Designing a Three-Helix Minibinder Against RecX

The target is the regulatory protein RecX from a member of the Flavobacteriales, in a sequence that may be one domain of the whole protein. RecX proteins are best known for regulating the recombinase RecA. The binder is a minibinder of 84 residues. All structures here are computed, and so is every verdict on whether an edit raises, lowers or preserves binding; nothing was measured.

Target sequence: MFQNKKIFDHDVAKDVIKKYCTYQDRCQSEVKMRLIKMGLPEPSINEIISVLISEGYLSEERFSRSFSRGKFKIKKWGRLKIKKHLMAKGISNRCAEIGISEIDENDYSEALSDLISKYYLRNGLKNKYQVVKYFSNKGFEKDLIFQILEENE

Starting binder sequence: SDDEELEELLKELARRLRRDDDDDDDDDDKDKDKHKDKDDKHSVRGLIEELIRRAKKSGGKDEPAYRVTLRFIIRLLKRRLRRQ

The predicted pose of the binder on its target:
Amino acid sequence: MFQNKKIFDHDVAKDVIKKYCTYQDRCQSEVKMRLIKMGLPEPSINEIISVLISEGYLSEERFSRSFSRGKFKIKKWGRLKIKKHLMAKGISNRCAEIGISEIDENDYSEALSDLISKYYLRNGLKNKYQVVKYFSNKGFEKDLIFQILEENE
Amino acid sequence: SDDEELEELLKELARRLRRDDDDDDDDDDKDKDKHKDKDDKHSVRGLIEELIRRAKKSGGKDEPAYRVTLRFIIRLLKRRLRRQ
């Protein structure tokens, strides 16, 4: 018999979480973590997530596309790094592949070429191995990096 | 001779670029533009002259890498000039 600790009401939590999803595309793992922090019991969390999916507030495919566009255009991540982070968020391999396919292949290759040019300007002379290592760590595919470098030999 | 042609082209392109060099604006991270500062914001011309100077001092080692480097920078400068 105690006591109600300060636990969010189910309907209040649902309204808060809808705003959370409207502000930015979210994945299910982010929403679940937020609901856990609100102190909701697991059945309420599951019901709210189900409602969010059915009402279109949550879509793993839409999240994957938005995440991929943003990380590529703003952070200049390569596709391998984008996919790794999507899967770490619990996104299925299929949805992650859909998301990274959002990036136009020509735009991707051109962006990588431009990044390599800026890398040379900022860092000076680097051998092929140093360049491949650097951009592989940014998530770009090694065969594409080699291809671009070899086209300029 | 090929290296000299690339170096001269690079210097000519750099001379045509407006004084606002753009190498500090590459937007890798958004809020980190508050860079440390000017020592990293040397003009594009200065960076290119330093690159050429260092390559000559080292004896032009790894000449294929040198040409690739010059070609990529030339490509970057041509793109920036088209935007001017």

The starting binder has three helices, with a long, highly charged loop between the first and the second. Helix 3 supplies most of the modelled interface. At its center, the binder's F72 lies against the target's I116, S117, Y120, I148, L149 and N152, and its backbone hydrogen-bonds to S117. Around it, the binder's V68, T69 and I73 meet the target's Y120, I73 also reaches the target's L121, and L76 covers the target's S117 and K118. The binder's Y66 sits on the target's L125. Helix 2 adds V44 and L47 against the target's L121, and L51 against the target's G124 and L125. Charged and polar contacts surround this apolar core: the binder's D26 and D29 pair with the target's R122 and K75, its R79 pairs with the target's E110 and D114, and its R75 and R71 hydrogen-bond to the target's S113 and to the backbone of N152. Each step below edits the parent sequence, meaning the best design so far.

The first step is F72R, in the middle of helix 3. It brings a large predicted loss, and the parent sequence is kept. In the parent, F72 fills a largely apolar site formed by the target's I116, Y120, I148 and L149, with S117 and N152 beside them. With arginine there, the modelling finds no pose it can trust, so no new contacts can be read. The likely reason is charge: arginine would have to give up water to sit among these apolar side chains.

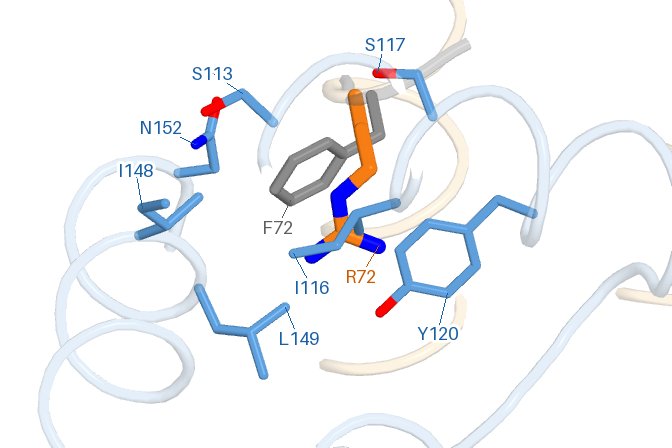
Close-up of F72R, with the old side chain in gray, the new one in orange and the target's S113, I116, S117, Y120, I148, L149 and N152 in blue; the variant is laid onto the earlier design's pose. In every panel, a dashed line is a polar contact in that particular model; some don't hold up in repeat predictions, and the text doesn't count them.

The second step joins D27F + K61D, both in binder loops. Binding is predicted to weaken greatly, and neither edit is carried forward. Neither D27 nor K61 has a steady contact with the target in the parent, and the edited design yields no reliable pose. The contacts therefore do not explain the result, and nothing shows which edit is responsible.

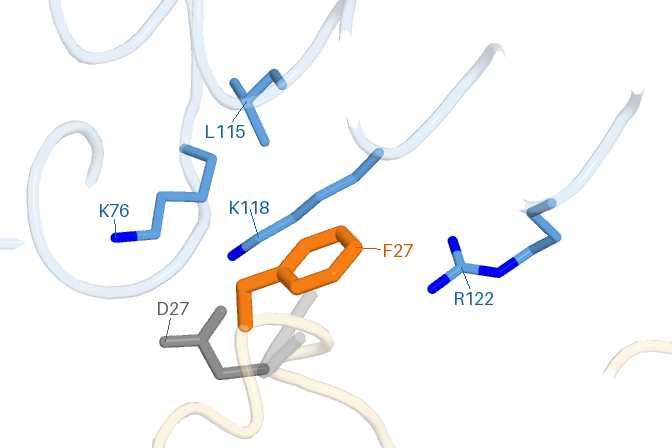
Close-up of D27F, laid onto the earlier design's pose, with the target's K76, L115, K118 and R122.

Step three returns to the center of helix 3 with F72M. This is a predicted gain, and F72M joins the parent sequence. M72 keeps the target's I116, S117, Y120, I148 and N152, gives up L149 and picks up S113, while its backbone still hydrogen-bonds to S117. Nearby, the binder's L76 now reaches the target's D114, and R75 loses its hydrogen bond to S113. Methionine is apolar like phenylalanine but more flexible, which may let it settle better into this site.

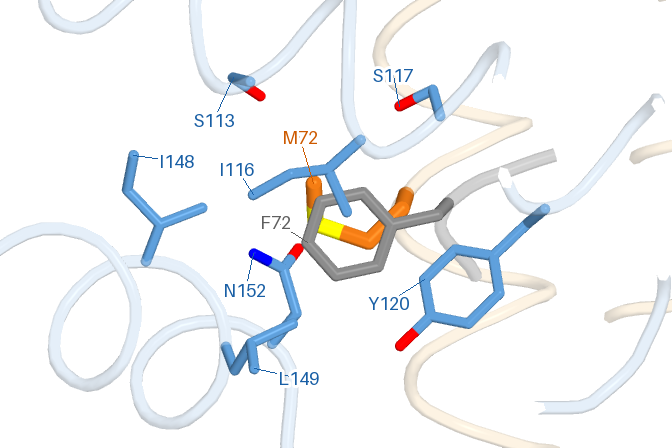
Close-up of F72M, with the target's S113, I116, S117, Y120, I148, L149 and N152.

The fourth step is D26E + M72Q, one edit in the charged loop and one at the central position. Together they give a large predicted loss, and the parent sequence stands. D26 now makes only slight contact with the target's K76, whereas M72 sits in the middle of the interface. No dependable pose emerges for the pair. Glutamine's polar amide would suit the apolar site poorly, which may account for the loss, but D26E was not tried alone and its share is unknown.

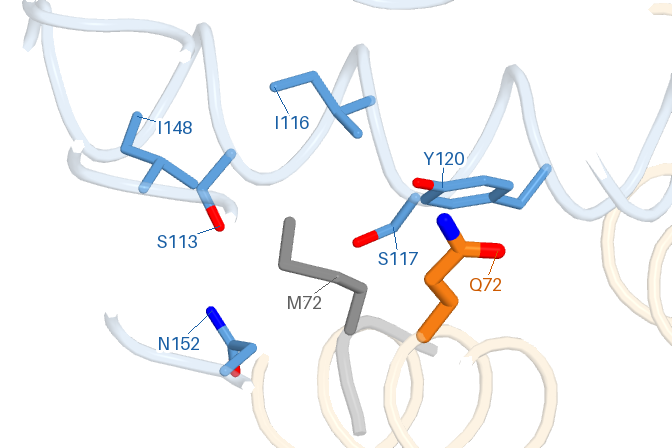
Close-up of M72Q, laid onto the earlier design's pose, with the target's S113, I116, S117, Y120, I148 and N152.

The fifth step is T69M, one turn before M72 on helix 3. It is predicted to weaken binding, so T69 stays. The threonine touches the target's Y120 and L125; methionine keeps both and adds G124, and the binder's R67 gains the target's E153. In exchange, helix 2 loses its hold: L47 no longer meets the target's L121, nor L51 the target's G124 and L125. The longer side chain probably takes up room that helix 2 needs.

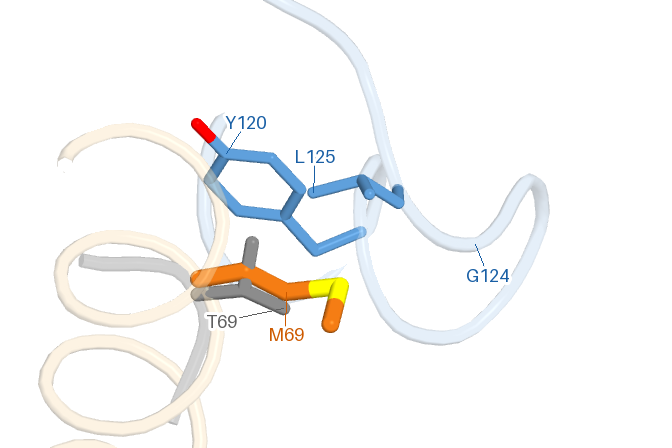
Close-up of T69M, with the target's Y120, G124 and L125.

Step six tries T69Q at the same position. Here the predicted loss is large, and threonine is again retained. Glutamine still touches the target's Y120 and L125, and its side chain adds a hydrogen bond to the backbone of K126. The whole binder shifts, however. The same L47 and L51 contacts disappear, while the binder's L10 and A14, on helix 1, come to rest on the target's L125 and L121. As with methionine, a side chain longer than threonine seems to disturb the packing, and one new hydrogen bond does not make up for it.

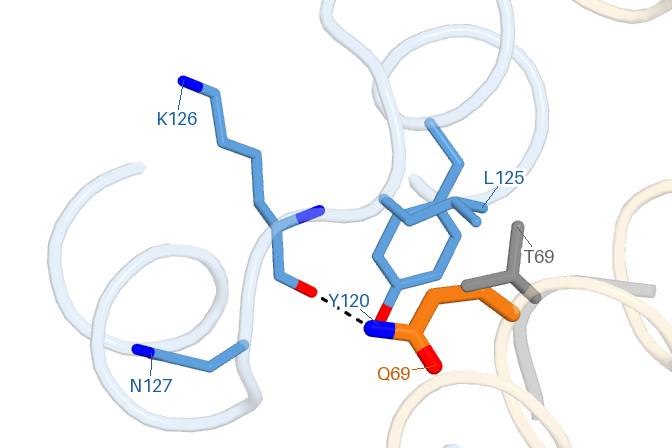
Close-up of T69Q, with the target's Y120, L125, K126 and N127.

The seventh step pairs L47F on helix 2 with R75M on helix 3. The result is a large predicted loss, and both edits are dropped. F47 keeps the leucine's contact with the target's L121 and adds G124, but the binder's L51 loses G124, V68 loses N152 and L76 loses D114. At the other site, R75 hydrogen-bonds to the target's N152 in the parent, while M75 only grazes S113 and N152. Methionine cannot replace that hydrogen bond, and the larger ring at 47 may push its neighbors aside; the step does not separate the two effects.

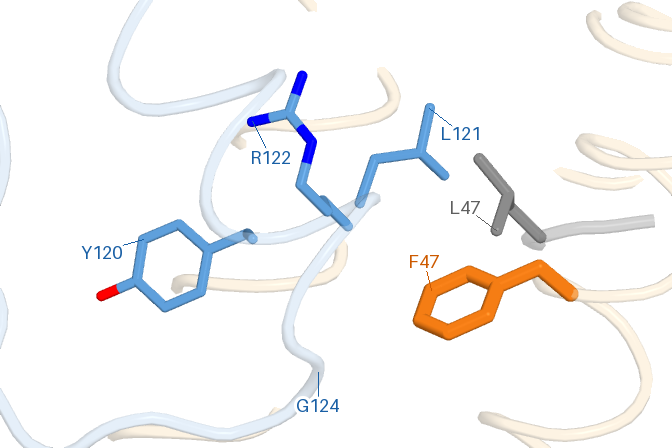
Close-up of L47F, with the target's Y120, L121, R122 and G124.

The eighth step, L51I + R75K, edits the same two helices. Predicted binding is essentially unchanged, and the parent sequence is retained. I51 trades the target's L125 for L121 and keeps G124, a modest change between two apolar side chains of equal size. K75, like M75 before it, loses the hydrogen bond to the target's N152 and makes only faint contact there. Since the pair costs nothing overall, that bond is probably not decisive by itself, although a benefit from L51I could be hiding a cost.

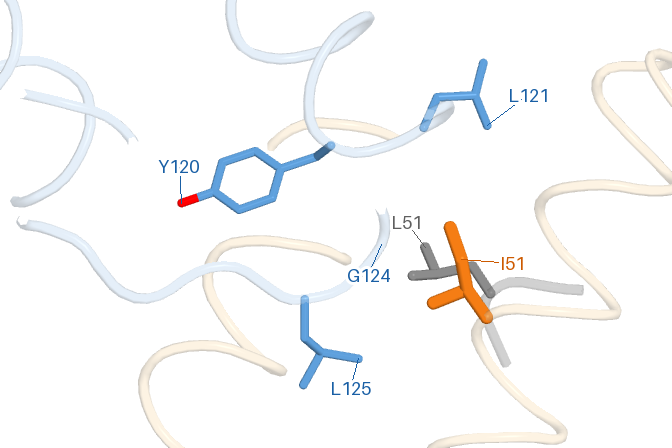
Close-up of L51I, with the target's Y120, L121, G124 and L125.

In step nine the edit is M72H. Binding is predicted to weaken greatly, and M72 remains. The methionine's contacts with the target's S113, I116, S117, Y120, I148 and N152 cannot be compared with new ones, because the histidine variant gives no clear pose. Histidine has a ring, as phenylalanine does, but a polar one, and polarity is the probable difficulty at this apolar site.

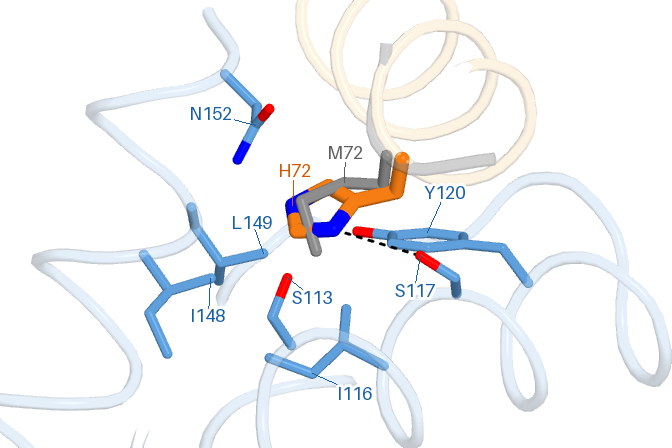
Close-up of M72H, with the target's S113, I116, S117, Y120, I148, L149 and N152.

Step ten combines L51F on helix 2 with L76I on helix 3. It carries a large predicted loss, and neither edit is kept. In the parent, L51 covers the target's G124 and L125, and L76 lies against D114 and S117. The model offers no convincing pose for the pair. Both new side chains are apolar, so the fault is more likely one of size or shape, and it cannot be assigned to either edit.

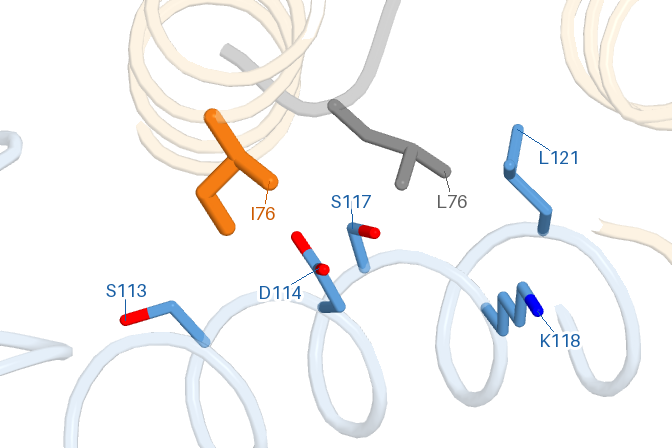
Close-up of L76I, with the target's S113, D114, S117, K118 and L121.

The eleventh step is L76R, on its own. The predicted loss is again large, and the leucine stays. L76 touches the target's D114 and S117, and an arginine might be expected to pair with the acidic D114. Instead the design loses its well-defined pose. Apolar contact seems to matter more here than a possible charge pair.

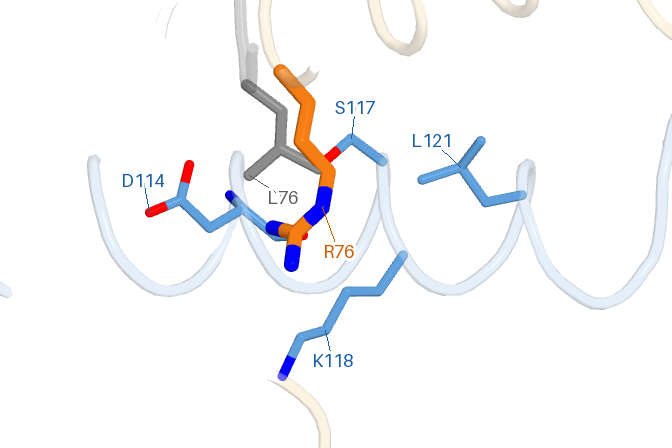
Close-up of L76R, with the target's D114, S117, K118 and L121.

The twelfth step is Y66I, near the start of helix 3. It leads to a large predicted loss, and Y66 is retained. The tyrosine's one contact is with the target's L125, and with isoleucine in its place the modelled complex is no longer well defined. Isoleucine is apolar too, but smaller and without an aromatic ring, so the tyrosine's broad ring is probably what is missed.

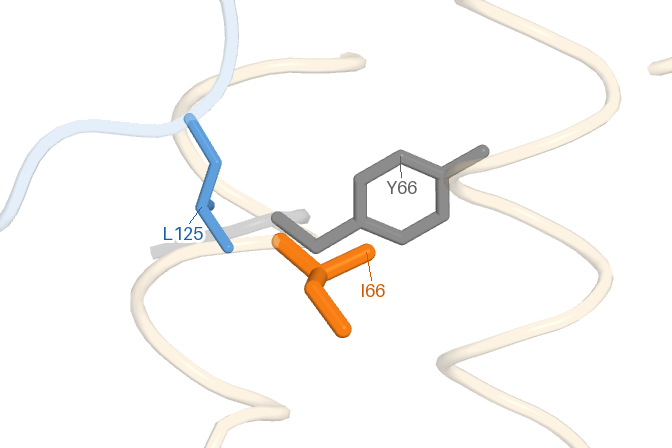
Close-up of Y66I, with the target's L125.

Step thirteen is L10R + A65D, placing one new charge on helix 1 and another on helix 3. It is a predicted gain, and both edits enter the parent sequence. L10 had no steady contact; R10 lies on the target's L121 and G124, and its side chain hydrogen-bonds to the backbone of L121 and R122. A65 only brushed the target's L125 and K126; D65 meets N127, and its side chain hydrogen-bonds to the backbone of K128. The binder shifts, so that A14 touches the target's L121 while L47 and L51 let go of the target. Those helix 2 contacts were also lost with both edits at T69, but here new polar contacts probably more than repay them. The two edits were not tested apart, so the gain belongs to the pair.

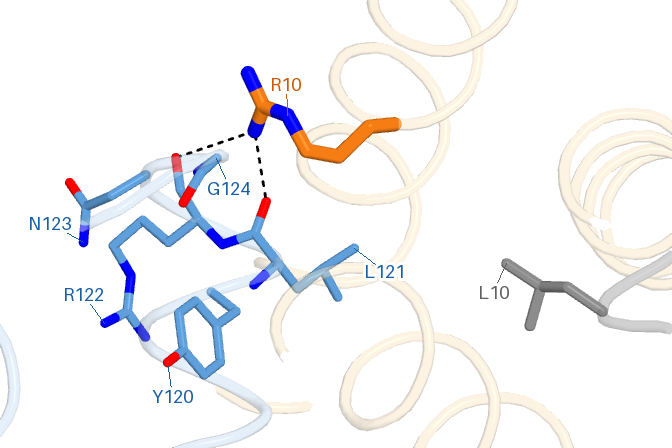
Close-up of L10R, with the old binder laid onto the new pose and the target's Y120, L121, R122, N123 and G124.

The fourteenth step is E63Q + L77I. A large predicted loss follows, and the parent sequence is unchanged. E63, in a loop, has only a slight contact with the target's L125, which Q63 loses; L77, on helix 3, has no steady contact before or after. Such small differences do not explain a loss of this size, and neither edit can be singled out.

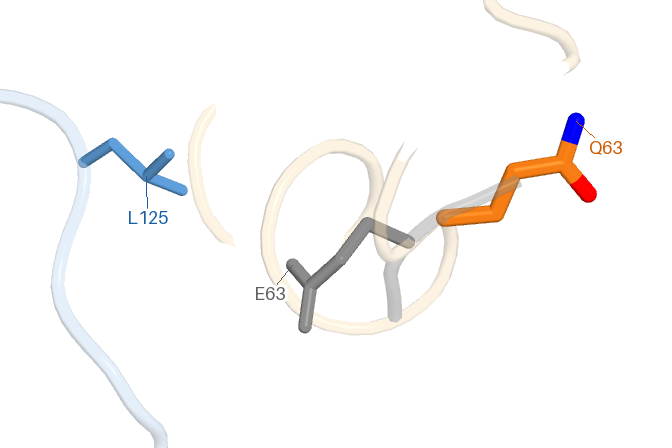
Close-up of E63Q, with the target's L125.

The fifteenth step repeats M72H, now in the shifted parent. The predicted loss is large once more, and methionine holds its place. M72 still lies on the target's I116, S117, Y120, I148 and N152, with its backbone bonded to S117, and histidine again leaves the pose unresolved. The new contacts elsewhere do not rescue a polar ring in this apolar site.

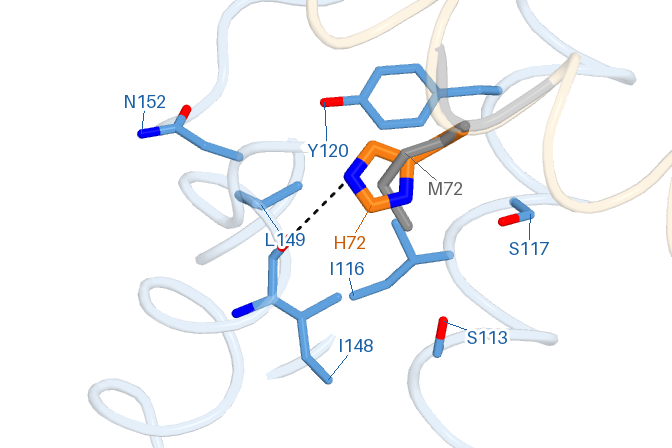
Close-up of M72H in the later parent, with the target's S113, I116, S117, Y120, I148, L149 and N152.

Step sixteen is D20K, on helix 1. Predicted binding holds level, and the parent sequence is kept. Neither the aspartate nor the lysine has a steady contact with the target, so even a reversal of charge has little to act on.

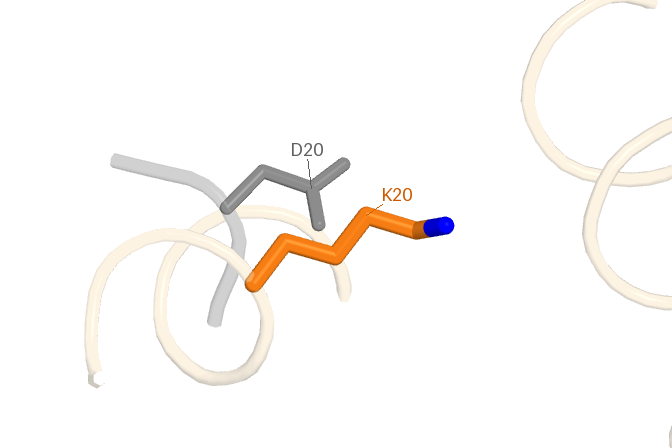
Close-up of D20K, where no target residue is close enough to be drawn.

Step seventeen is R18G + R79K. The prediction shows no real change, and neither edit is adopted. Position 18, on helix 1, is free of the target before and after. On helix 3, R79 forms a salt bridge with the target's D114, and K79 forms one with both D114 and E110. Lysine carries the same positive charge, which is probably why the exchange is tolerated.

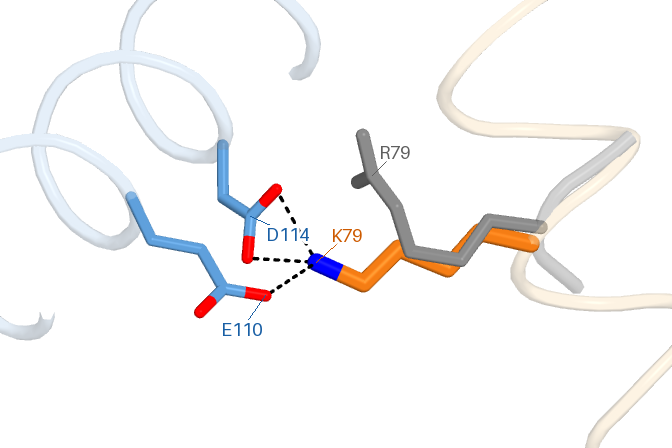
Close-up of R79K, with the target's E110 and D114.

The best design is therefore the starting sequence with F72M, L10R and A65D, and it shows a large predicted gain over the start.

Final binder sequence: SDDEELEELRKELARRLRRDDDDDDDDDDKDKDKHKDKDDKHSVRGLIEELIRRAKKSGGKDEPDYRVTLRMIIRLLKRRLRRQ

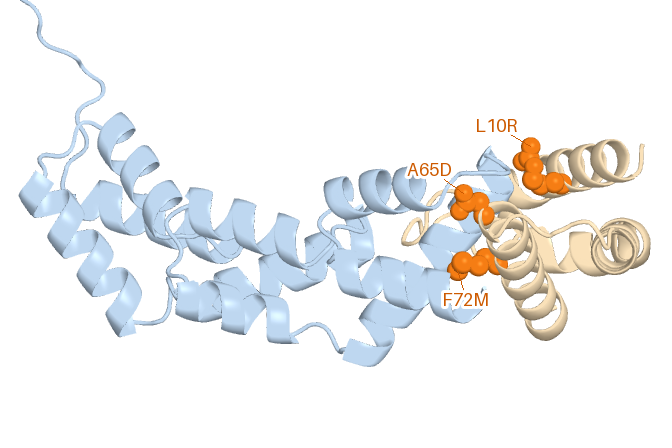
The whole final complex, with the target in pale blue, the binder in pale orange and the side chains that differ from the start as orange spheres.

Taken together, the predictions favor a binder that lays an apolar helix along the target's I116, Y120 and I148. The middle of that helix, position 72, needs an apolar side chain: methionine does better than phenylalanine, while arginine and histidine each bring large losses, as does glutamine, though it was tried only alongside D26E. Position 76 favors leucine. Arginine fails there, and isoleucine fails in company with L51F, so its own effect is open. Position 66 favors the aromatic tyrosine against the target's L125, and position 69 favors the compact threonine, since both longer replacements weaken predicted binding.

Charge is better placed around this core. A positive side chain at position 79, arginine or lysine, suits the target's acidic D114. Arginine at 10 and aspartate at 65 can hydrogen-bond to the target's exposed backbone at L121, R122 and K128, though their benefit is known only as a pair. Position 75 is less clear: its hydrogen bond to the target's N152 is lost without cost in one pair of edits and with a large loss in another.

The main things to avoid are polar or charged groups in the apolar center and extra length at position 69. Distance from the target is no guarantee of safety either. D20K changes nothing, but D27F + K61D and E63Q + L77I are both predicted to be costly for reasons the contacts do not reveal.